# Reading a binder interface on ClpS

The binder covers a surface of ClpS made of helices, nearby loops and a little strand, mixing charged and hydrophobic side chains. The target, from an Acidobacteriota bacterium, is an adaptor for the ATP-dependent Clp protease; the binder has 76 residues and two helices.

Target: MSSAVVLPELGEEVFEGEEFRDEKEKLYYVILLNDEDHTYDYVIEMLVDLFGFDEGKAYDHTVEVDKKGHSRLVTLPLAQAERKRDQIHAYGADWRLERSQGAMAALVEPVE

Starting binder: NQIAIEQEENDIEFLKLELIFAERRLARLRKRLKTASEADREHYLERIAAVEKAYAEDEEELKRAKERLRRLRAQQ

Structure prediction before any mutation:
Amino acid sequence: MSSAVVLPELGEEVFEGEEFRDEKEKLYYVILLNDEDHTYDYVIEMLVDLFGFDEGKAYDHTVEVDKKGHSRLVTLPLAQAERKRDQIHAYGADWRLERSQGAMAALVEPVE
Amino acid sequence: NQIAIEQEENDIEFLKLELIFAERRLARLRKRLKTASEADREHYLERIAAVEKAYAEDEEELKRAKERLRRLRAQQ
């Protein structure tokens, strides 16, 4: 039904706001959190790899994380949102960057 | 019923996108492997293997989801 499913990018940010779920799945944000151990290039590459964003959209999210401390990446049902969070956590540090201690962090929070 | 059908349809679309993303990531990793130093080769091979495993699991899951959808529609 939703025309928002556009290859090759993961999901629209928000379904229609007042569509209260009488029987549909509850939705969750996947939220990327800032840390100081990752460059802009790392974040952009990760977002393109995991979420299928074009570089412009990935850059915009990267700026938002840098300036506001976090960014809402997508809105998904719980299991899918948790899977994307886990992918972020498993993306790893830069493959040989000595300063990087691991992946970035993400949260899954209910849409309200 | 219709709710179960819609849930399977959503899952199928999600899995199709995940497969596309994995294909793109594999292409990027393999390109980097071609120019990688010997010290970095094992790292790229490990990453490629992990993405390949996830890809295969998603292919299997997609197959099962499509079959479940067919059965649900036949019951309606």

All structures and binding outcomes here come from computation, not measurement. Each mutant carries substitutions in the binder and is compared with the baseline, the best design so far.

## Mutant 1

Problem: Leu17 packs against target Pro8, which Arg24 grazes. What follows from leucine 17 to tyrosine and arginine 24 to methionine?

Solution: The pair is predicted to be very harmful. Tyr17 keeps target Pro8 and Met24 meets target Leu7, so the contacts leave the setback unexplained.

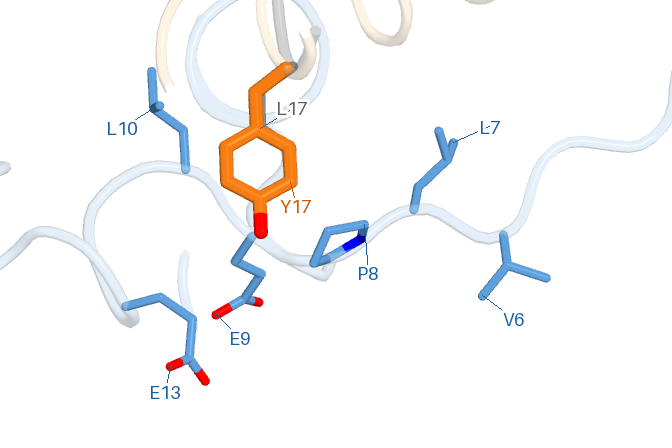
Leucine 17 to tyrosine near target Pro8, with the old side chain gray, the new orange and target residues blue. The close-ups each come from a single predicted structure, whose polar contacts are dashed; the discussion ignores those that don't recur across predictions.

## Mutant 2

Problem: Phe21 rests on target Glu9, Leu10, Leu50, Phe51 and Gly52; Asp58 pairs with target Arg83. How do phenylalanine 21 to methionine and aspartate 58 to glutamate fare?

Solution: They are predicted to be harmful. Glu58 preserves the salt bridge, but Met21 retains only target Phe51, suggesting that a flexible chain covers this patch less well than a ring.

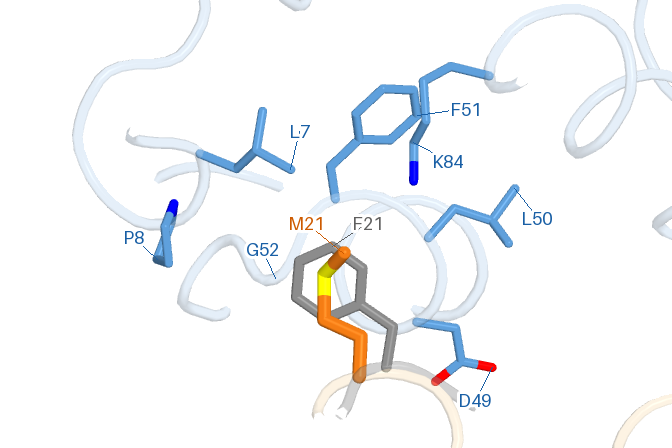
Phenylalanine 21 to methionine beside target Leu50, Phe51 and Gly52.

## Mutant 3

Problem: Glu6 forms a salt bridge with target Lys24, and Asp40 touches target Trp95. What about glutamate 6 to isoleucine with aspartate 40 to alanine?

Solution: This combination is predicted to be strongly harmful. Ile6 trades the bridge for packing on target Arg21, while Ala40 and binder His43 both lose target Trp95. Either loss could matter.

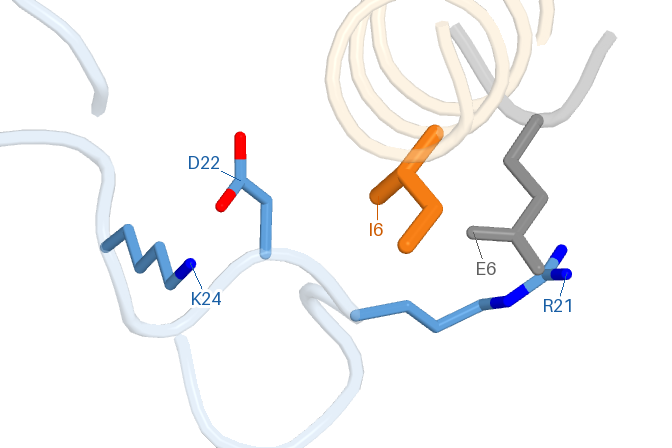
Glutamate 6 to isoleucine near target Arg21 and Lys24.

## Mutant 4

Problem: Phe21 covers the patch around target Phe51, and Arg24 skims target Pro8. What comes of phenylalanine 21 to tyrosine and arginine 24 to isoleucine?

Solution: Predicted to be severely harmful, they leave no reliable binding arrangement. Burying tyrosine's hydroxyl may be costly, though Ile24 could equally be responsible.

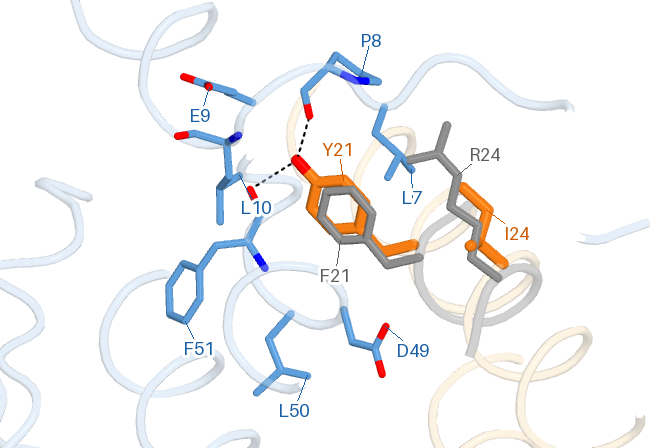
Phenylalanine 21 to tyrosine and arginine 24 to isoleucine near target Pro8 and Phe51.

## Mutant 5

Problem: Asp11 hydrogen-bonds to target Gln80, and Asp40 touches target Trp95. What do aspartate 11 to phenylalanine and aspartate 40 to tyrosine do?

Solution: Together they are predicted to be helpful, and both enter the baseline. Phe11 packs on target Gln80 and Tyr40 on target Trp95, plausibly burying more surface than the small acids. Binder Glu61 also gains a salt bridge to target Arg83, as binder Glu18 loses its own.

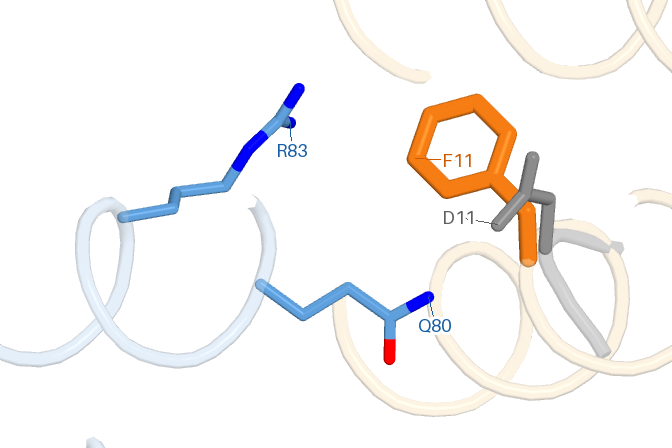
Aspartate 11 to phenylalanine beside target Gln80 and Arg83.

## Mutant 6

Problem: Phe14 nestles among target Leu76, Gln80, Arg83 and Lys84, while Glu61 pairs with that arginine. How about phenylalanine 14 to tyrosine and glutamate 61 to arginine?

Solution: The mutant is predicted to be very harmful, and its placement becomes uncertain. Arg61 may repel target Arg83, or the added hydroxyl may fit poorly.

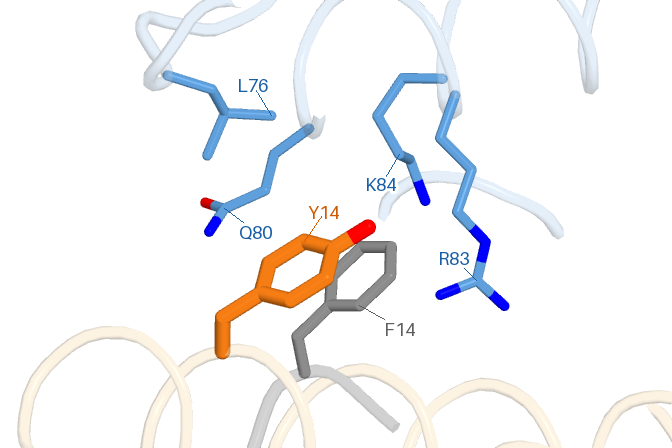
Phenylalanine 14 to tyrosine among target Leu76, Gln80, Arg83 and Lys84.

## Mutant 7

Problem: Glu18 bonds with target Lys84 and Gln87; Arg25 lies against target Asp49 and Tyr91. What follows from glutamate 18 to glutamine and arginine 25 to tryptophan?

Solution: Both join the baseline, as the pair is predicted to be helpful. Gln18 hydrogen-bonds to target Lys84. Trp25 keeps arginine's neighbours, adds target Leu50 and hydrogen-bonds to target Asp49; its broad ring and NH seem suited to this partly polar patch.

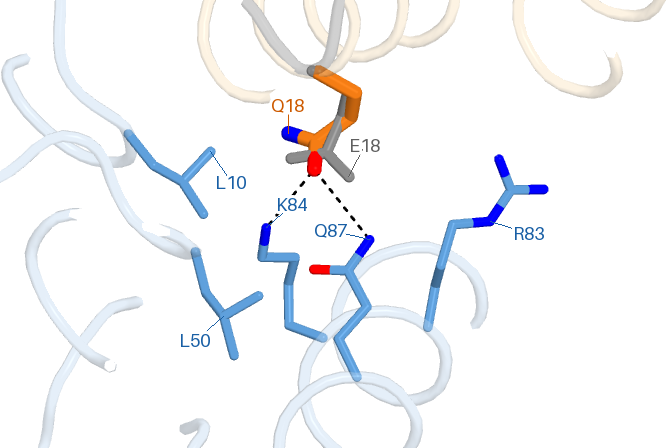
Glutamate 18 to glutamine near target Lys84 and Gln87.

## Mutant 8

Problem: Trp25 spans target Asp49, Leu50 and Tyr91, and Tyr40 meets target Trp95. How do tryptophan 25 to lysine and tyrosine 40 to isoleucine compare?

Solution: They are predicted to be deeply harmful. No dependable pose emerges, perhaps because both aromatic contacts disappear together.

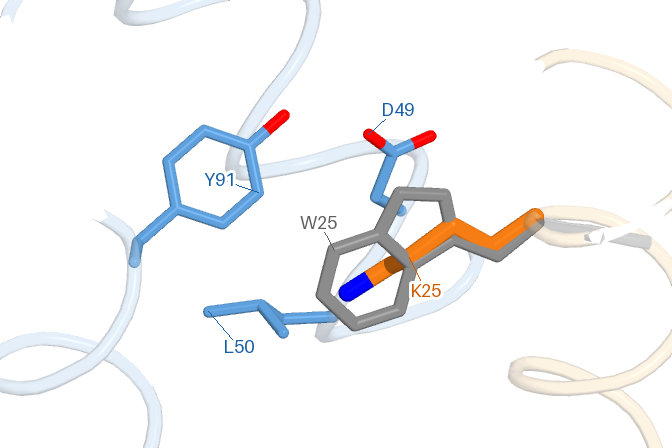
Tryptophan 25 to lysine, overlaid on the baseline pose, near target Asp49, Leu50 and Tyr91.

## Mutant 9

Problem: Arg24 now packs on target Leu7, and Arg32 brushes target Glu45 and Asp49. What about arginine 24 to methionine and arginine 32 to valine?

Solution: These substitutions are predicted to be very harmful. Neither new residue holds a contact, and the binder shifts, its Arg28 losing the salt bridge to target Asp49. Removing positive charge near an acidic surface may contribute.

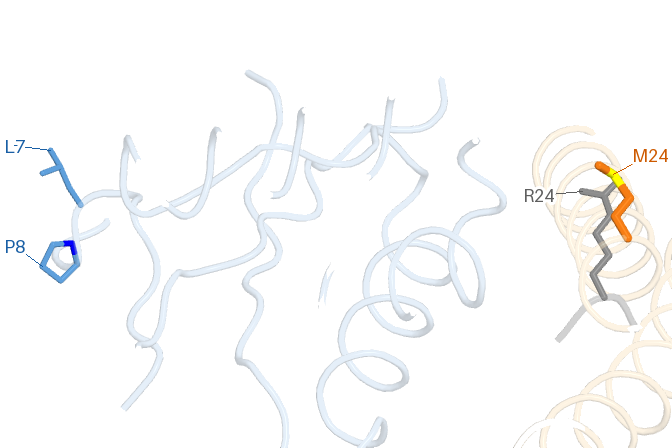
Arginine 24 to methionine near target Leu7 and Pro8.

## Mutant 10

Problem: Arg24 touches target Leu7, and Arg47 touches target Tyr91. What comes of arginine 24 to histidine and arginine 47 to tryptophan?

Solution: The exchange is predicted to be strongly harmful. Trp47 reaches target Tyr91 and Trp95, but His24 makes no lasting contact and the binder moves. Arg24 may matter more than its light contacts suggest, though it is never changed alone.

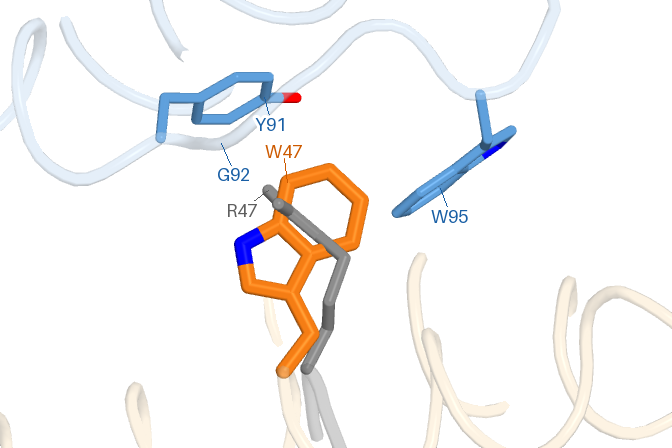
Arginine 47 to tryptophan beside target Tyr91 and Trp95.

## Mutant 11

Problem: Gln7 packs on target Glu25, and Gln18 hydrogen-bonds to target Lys84. What do glutamine 7 to arginine and glutamine 18 to glutamate do?

Solution: Predicted to be helpful, both pass into the baseline. Arg7 sits against target Glu25, and Glu18 regains its salt bridge to target Lys84 and hydrogen bond to target Gln87. Complementary charge is the likely reason, which hints that Trp25 drove mutant 7's gain.

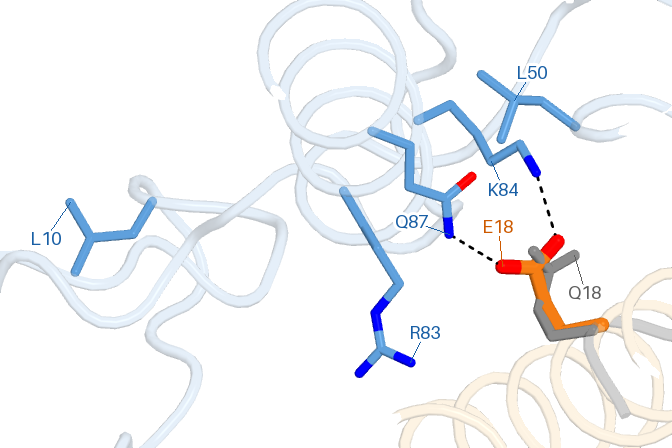
Glutamine 18 to glutamate near target Lys84 and Gln87.

## Mutant 12

Problem: Phe21 lies on target Phe51 and Gly52; Arg47 packs on target Tyr91 and hydrogen-bonds to its backbone. How do phenylalanine 21 to tryptophan and arginine 47 to tyrosine fare?

Solution: This pair is predicted to be very harmful. Those contacts all persist, so they offer no explanation; crowding or lost charge is possible.

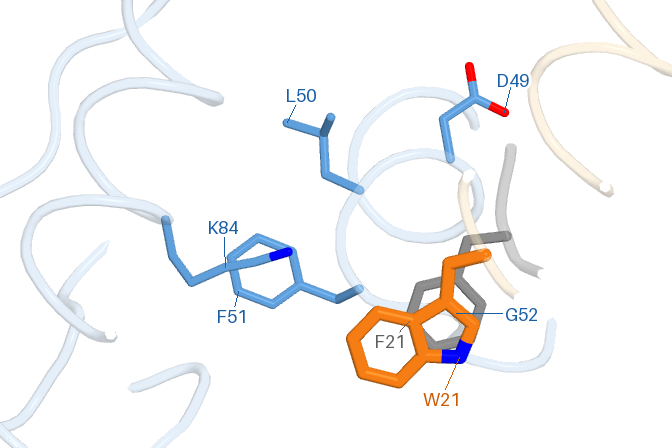
Phenylalanine 21 to tryptophan beside target Phe51 and Gly52.

## Mutant 13

Problem: Glu18 engages target Lys84 and Gln87, and Arg28 pairs with target Asp49. What follows from glutamate 18 to aspartate and arginine 28 to leucine?

Solution: They are predicted to be harmless but bring no gain, so the baseline stands. Asp18 keeps only the salt bridge, and Leu28 loses contact. The binder slides its Trp25 onto target Glu45 and Val48, perhaps compensating, although a similar slide accompanies mutant 9's setback.

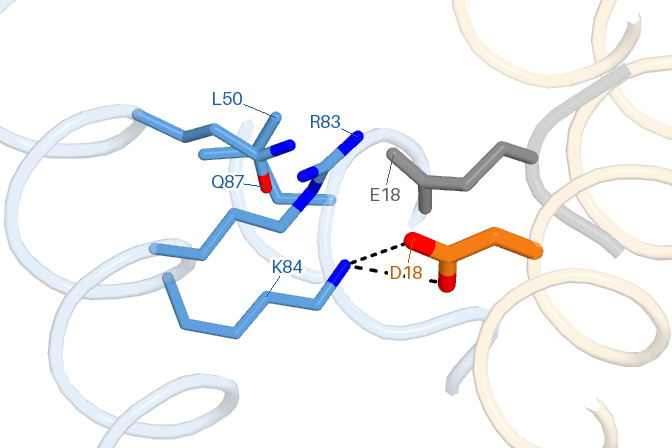
Glutamate 18 to aspartate near target Lys84 and Gln87.

## Mutant 14

Problem: Asn10 grazes target Glu25, while Trp25 covers target Asp49, Leu50 and Tyr91. What about asparagine 10 to histidine and tryptophan 25 to leucine?

Solution: The result is predicted to be markedly harmful. His10 finds target Phe15, but Leu25 touches only target Asp49, without a hydrogen bond. Leucine is probably too small and nonpolar here.

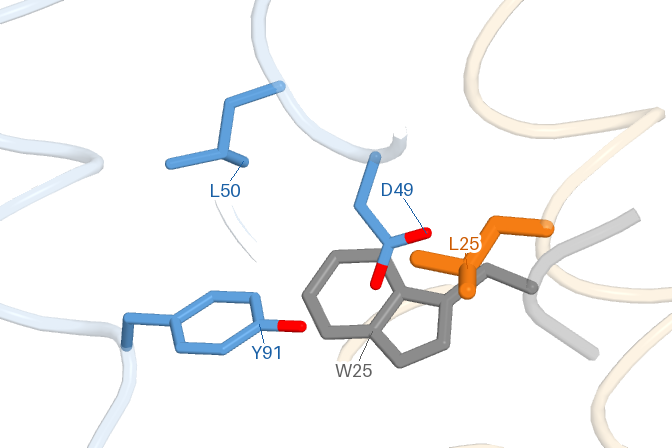
Tryptophan 25 to leucine near target Asp49, Leu50 and Tyr91.

## Mutant 15

Problem: Trp25 hydrogen-bonds to target Asp49 and packs on target Leu50 and Tyr91; Glu61 pairs with target Arg83. How do tryptophan 25 to arginine and glutamate 61 to glutamine compare?

Solution: Jointly they are predicted to be very harmful. Arg25 gives up the hydrogen bond and target Leu50, and neutral Gln61 loses the salt bridge. Both losses probably count.

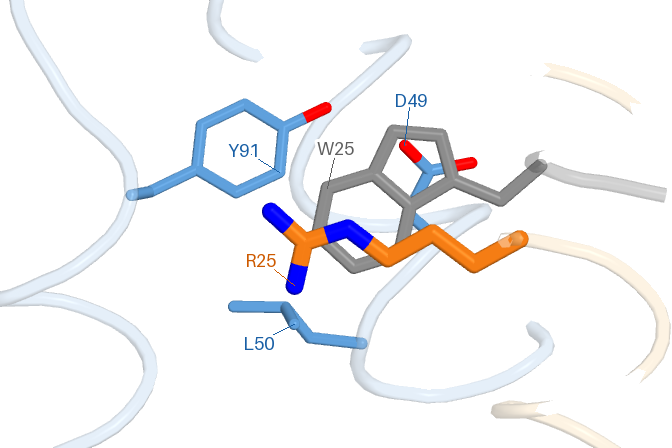
Tryptophan 25 to arginine near target Asp49, Leu50 and Tyr91.

## Mutant 16

Problem: Glu18 holds target Lys84 and Gln87, and Trp25 holds target Asp49, Leu50 and Tyr91. What comes of glutamate 18 to proline and tryptophan 25 to tyrosine?

Solution: The substitutions are predicted to be severely harmful, with no trustworthy pose. Proline may disrupt the first helix, so tyrosine cannot be judged separately.

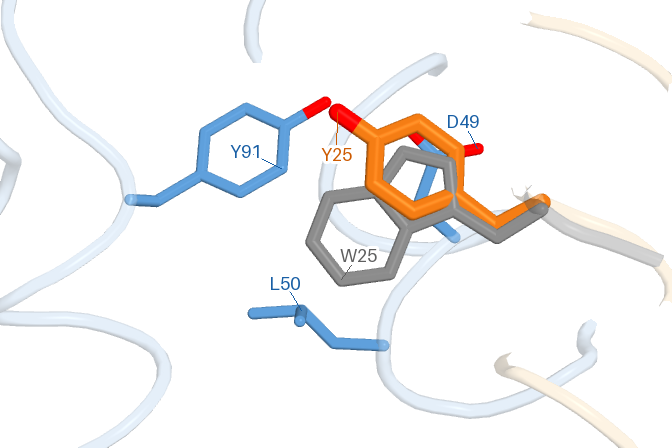
Tryptophan 25 to tyrosine, overlaid on the baseline pose, near target Asp49, Leu50 and Tyr91.

## The final design

Mutant 11 is the best overall, with a confidently modelled interface and far better predicted binding than the start. It carries Arg7, Phe11, Trp25 and Tyr40, with Glu18 restored.

Final binder: NQIAIEREENFIEFLKLELIFAERWLARLRKRLKTASEAYREHYLERIAAVEKAYAEDEEELKRAKERLRRLRAQQ

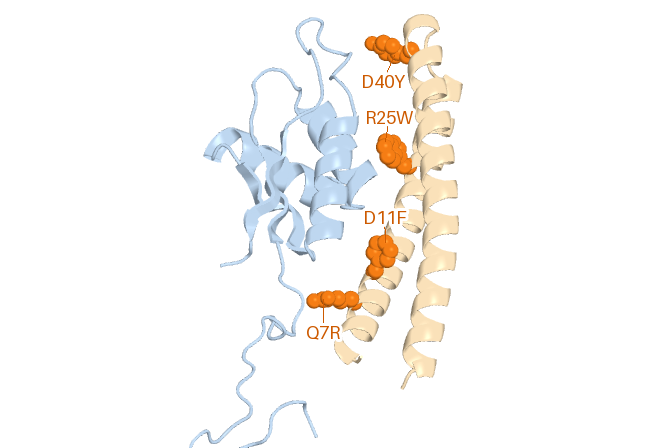
The final complex, with the target pale blue, the binder pale orange and side chains differing from the start as orange spheres.

## What this target wants

The predictions favor an aromatic face on the binder's first helix: Phe11 against target Gln80, Phe14 between target Leu76 and Lys84, Phe21 on target Phe51 and Gly52, and Trp25 across target Asp49, Leu50 and Tyr91. The second helix adds Tyr40 against target Trp95.

Around these rings, they favor complementary charge: an acid at binder position 18 for target Lys84, acids at 58 and 61 for target Arg83, and Arg7 beside target Glu25. Binder Arg28 appears more negotiable.

Because substitutions come in pairs, individual blame is uncertain. Still, the predictions argue against replacing binder Phe14, Phe21 or Trp25, even with other aromatics, removing binder Arg24, Arg47 or Glu61, or putting proline within the contacting helix.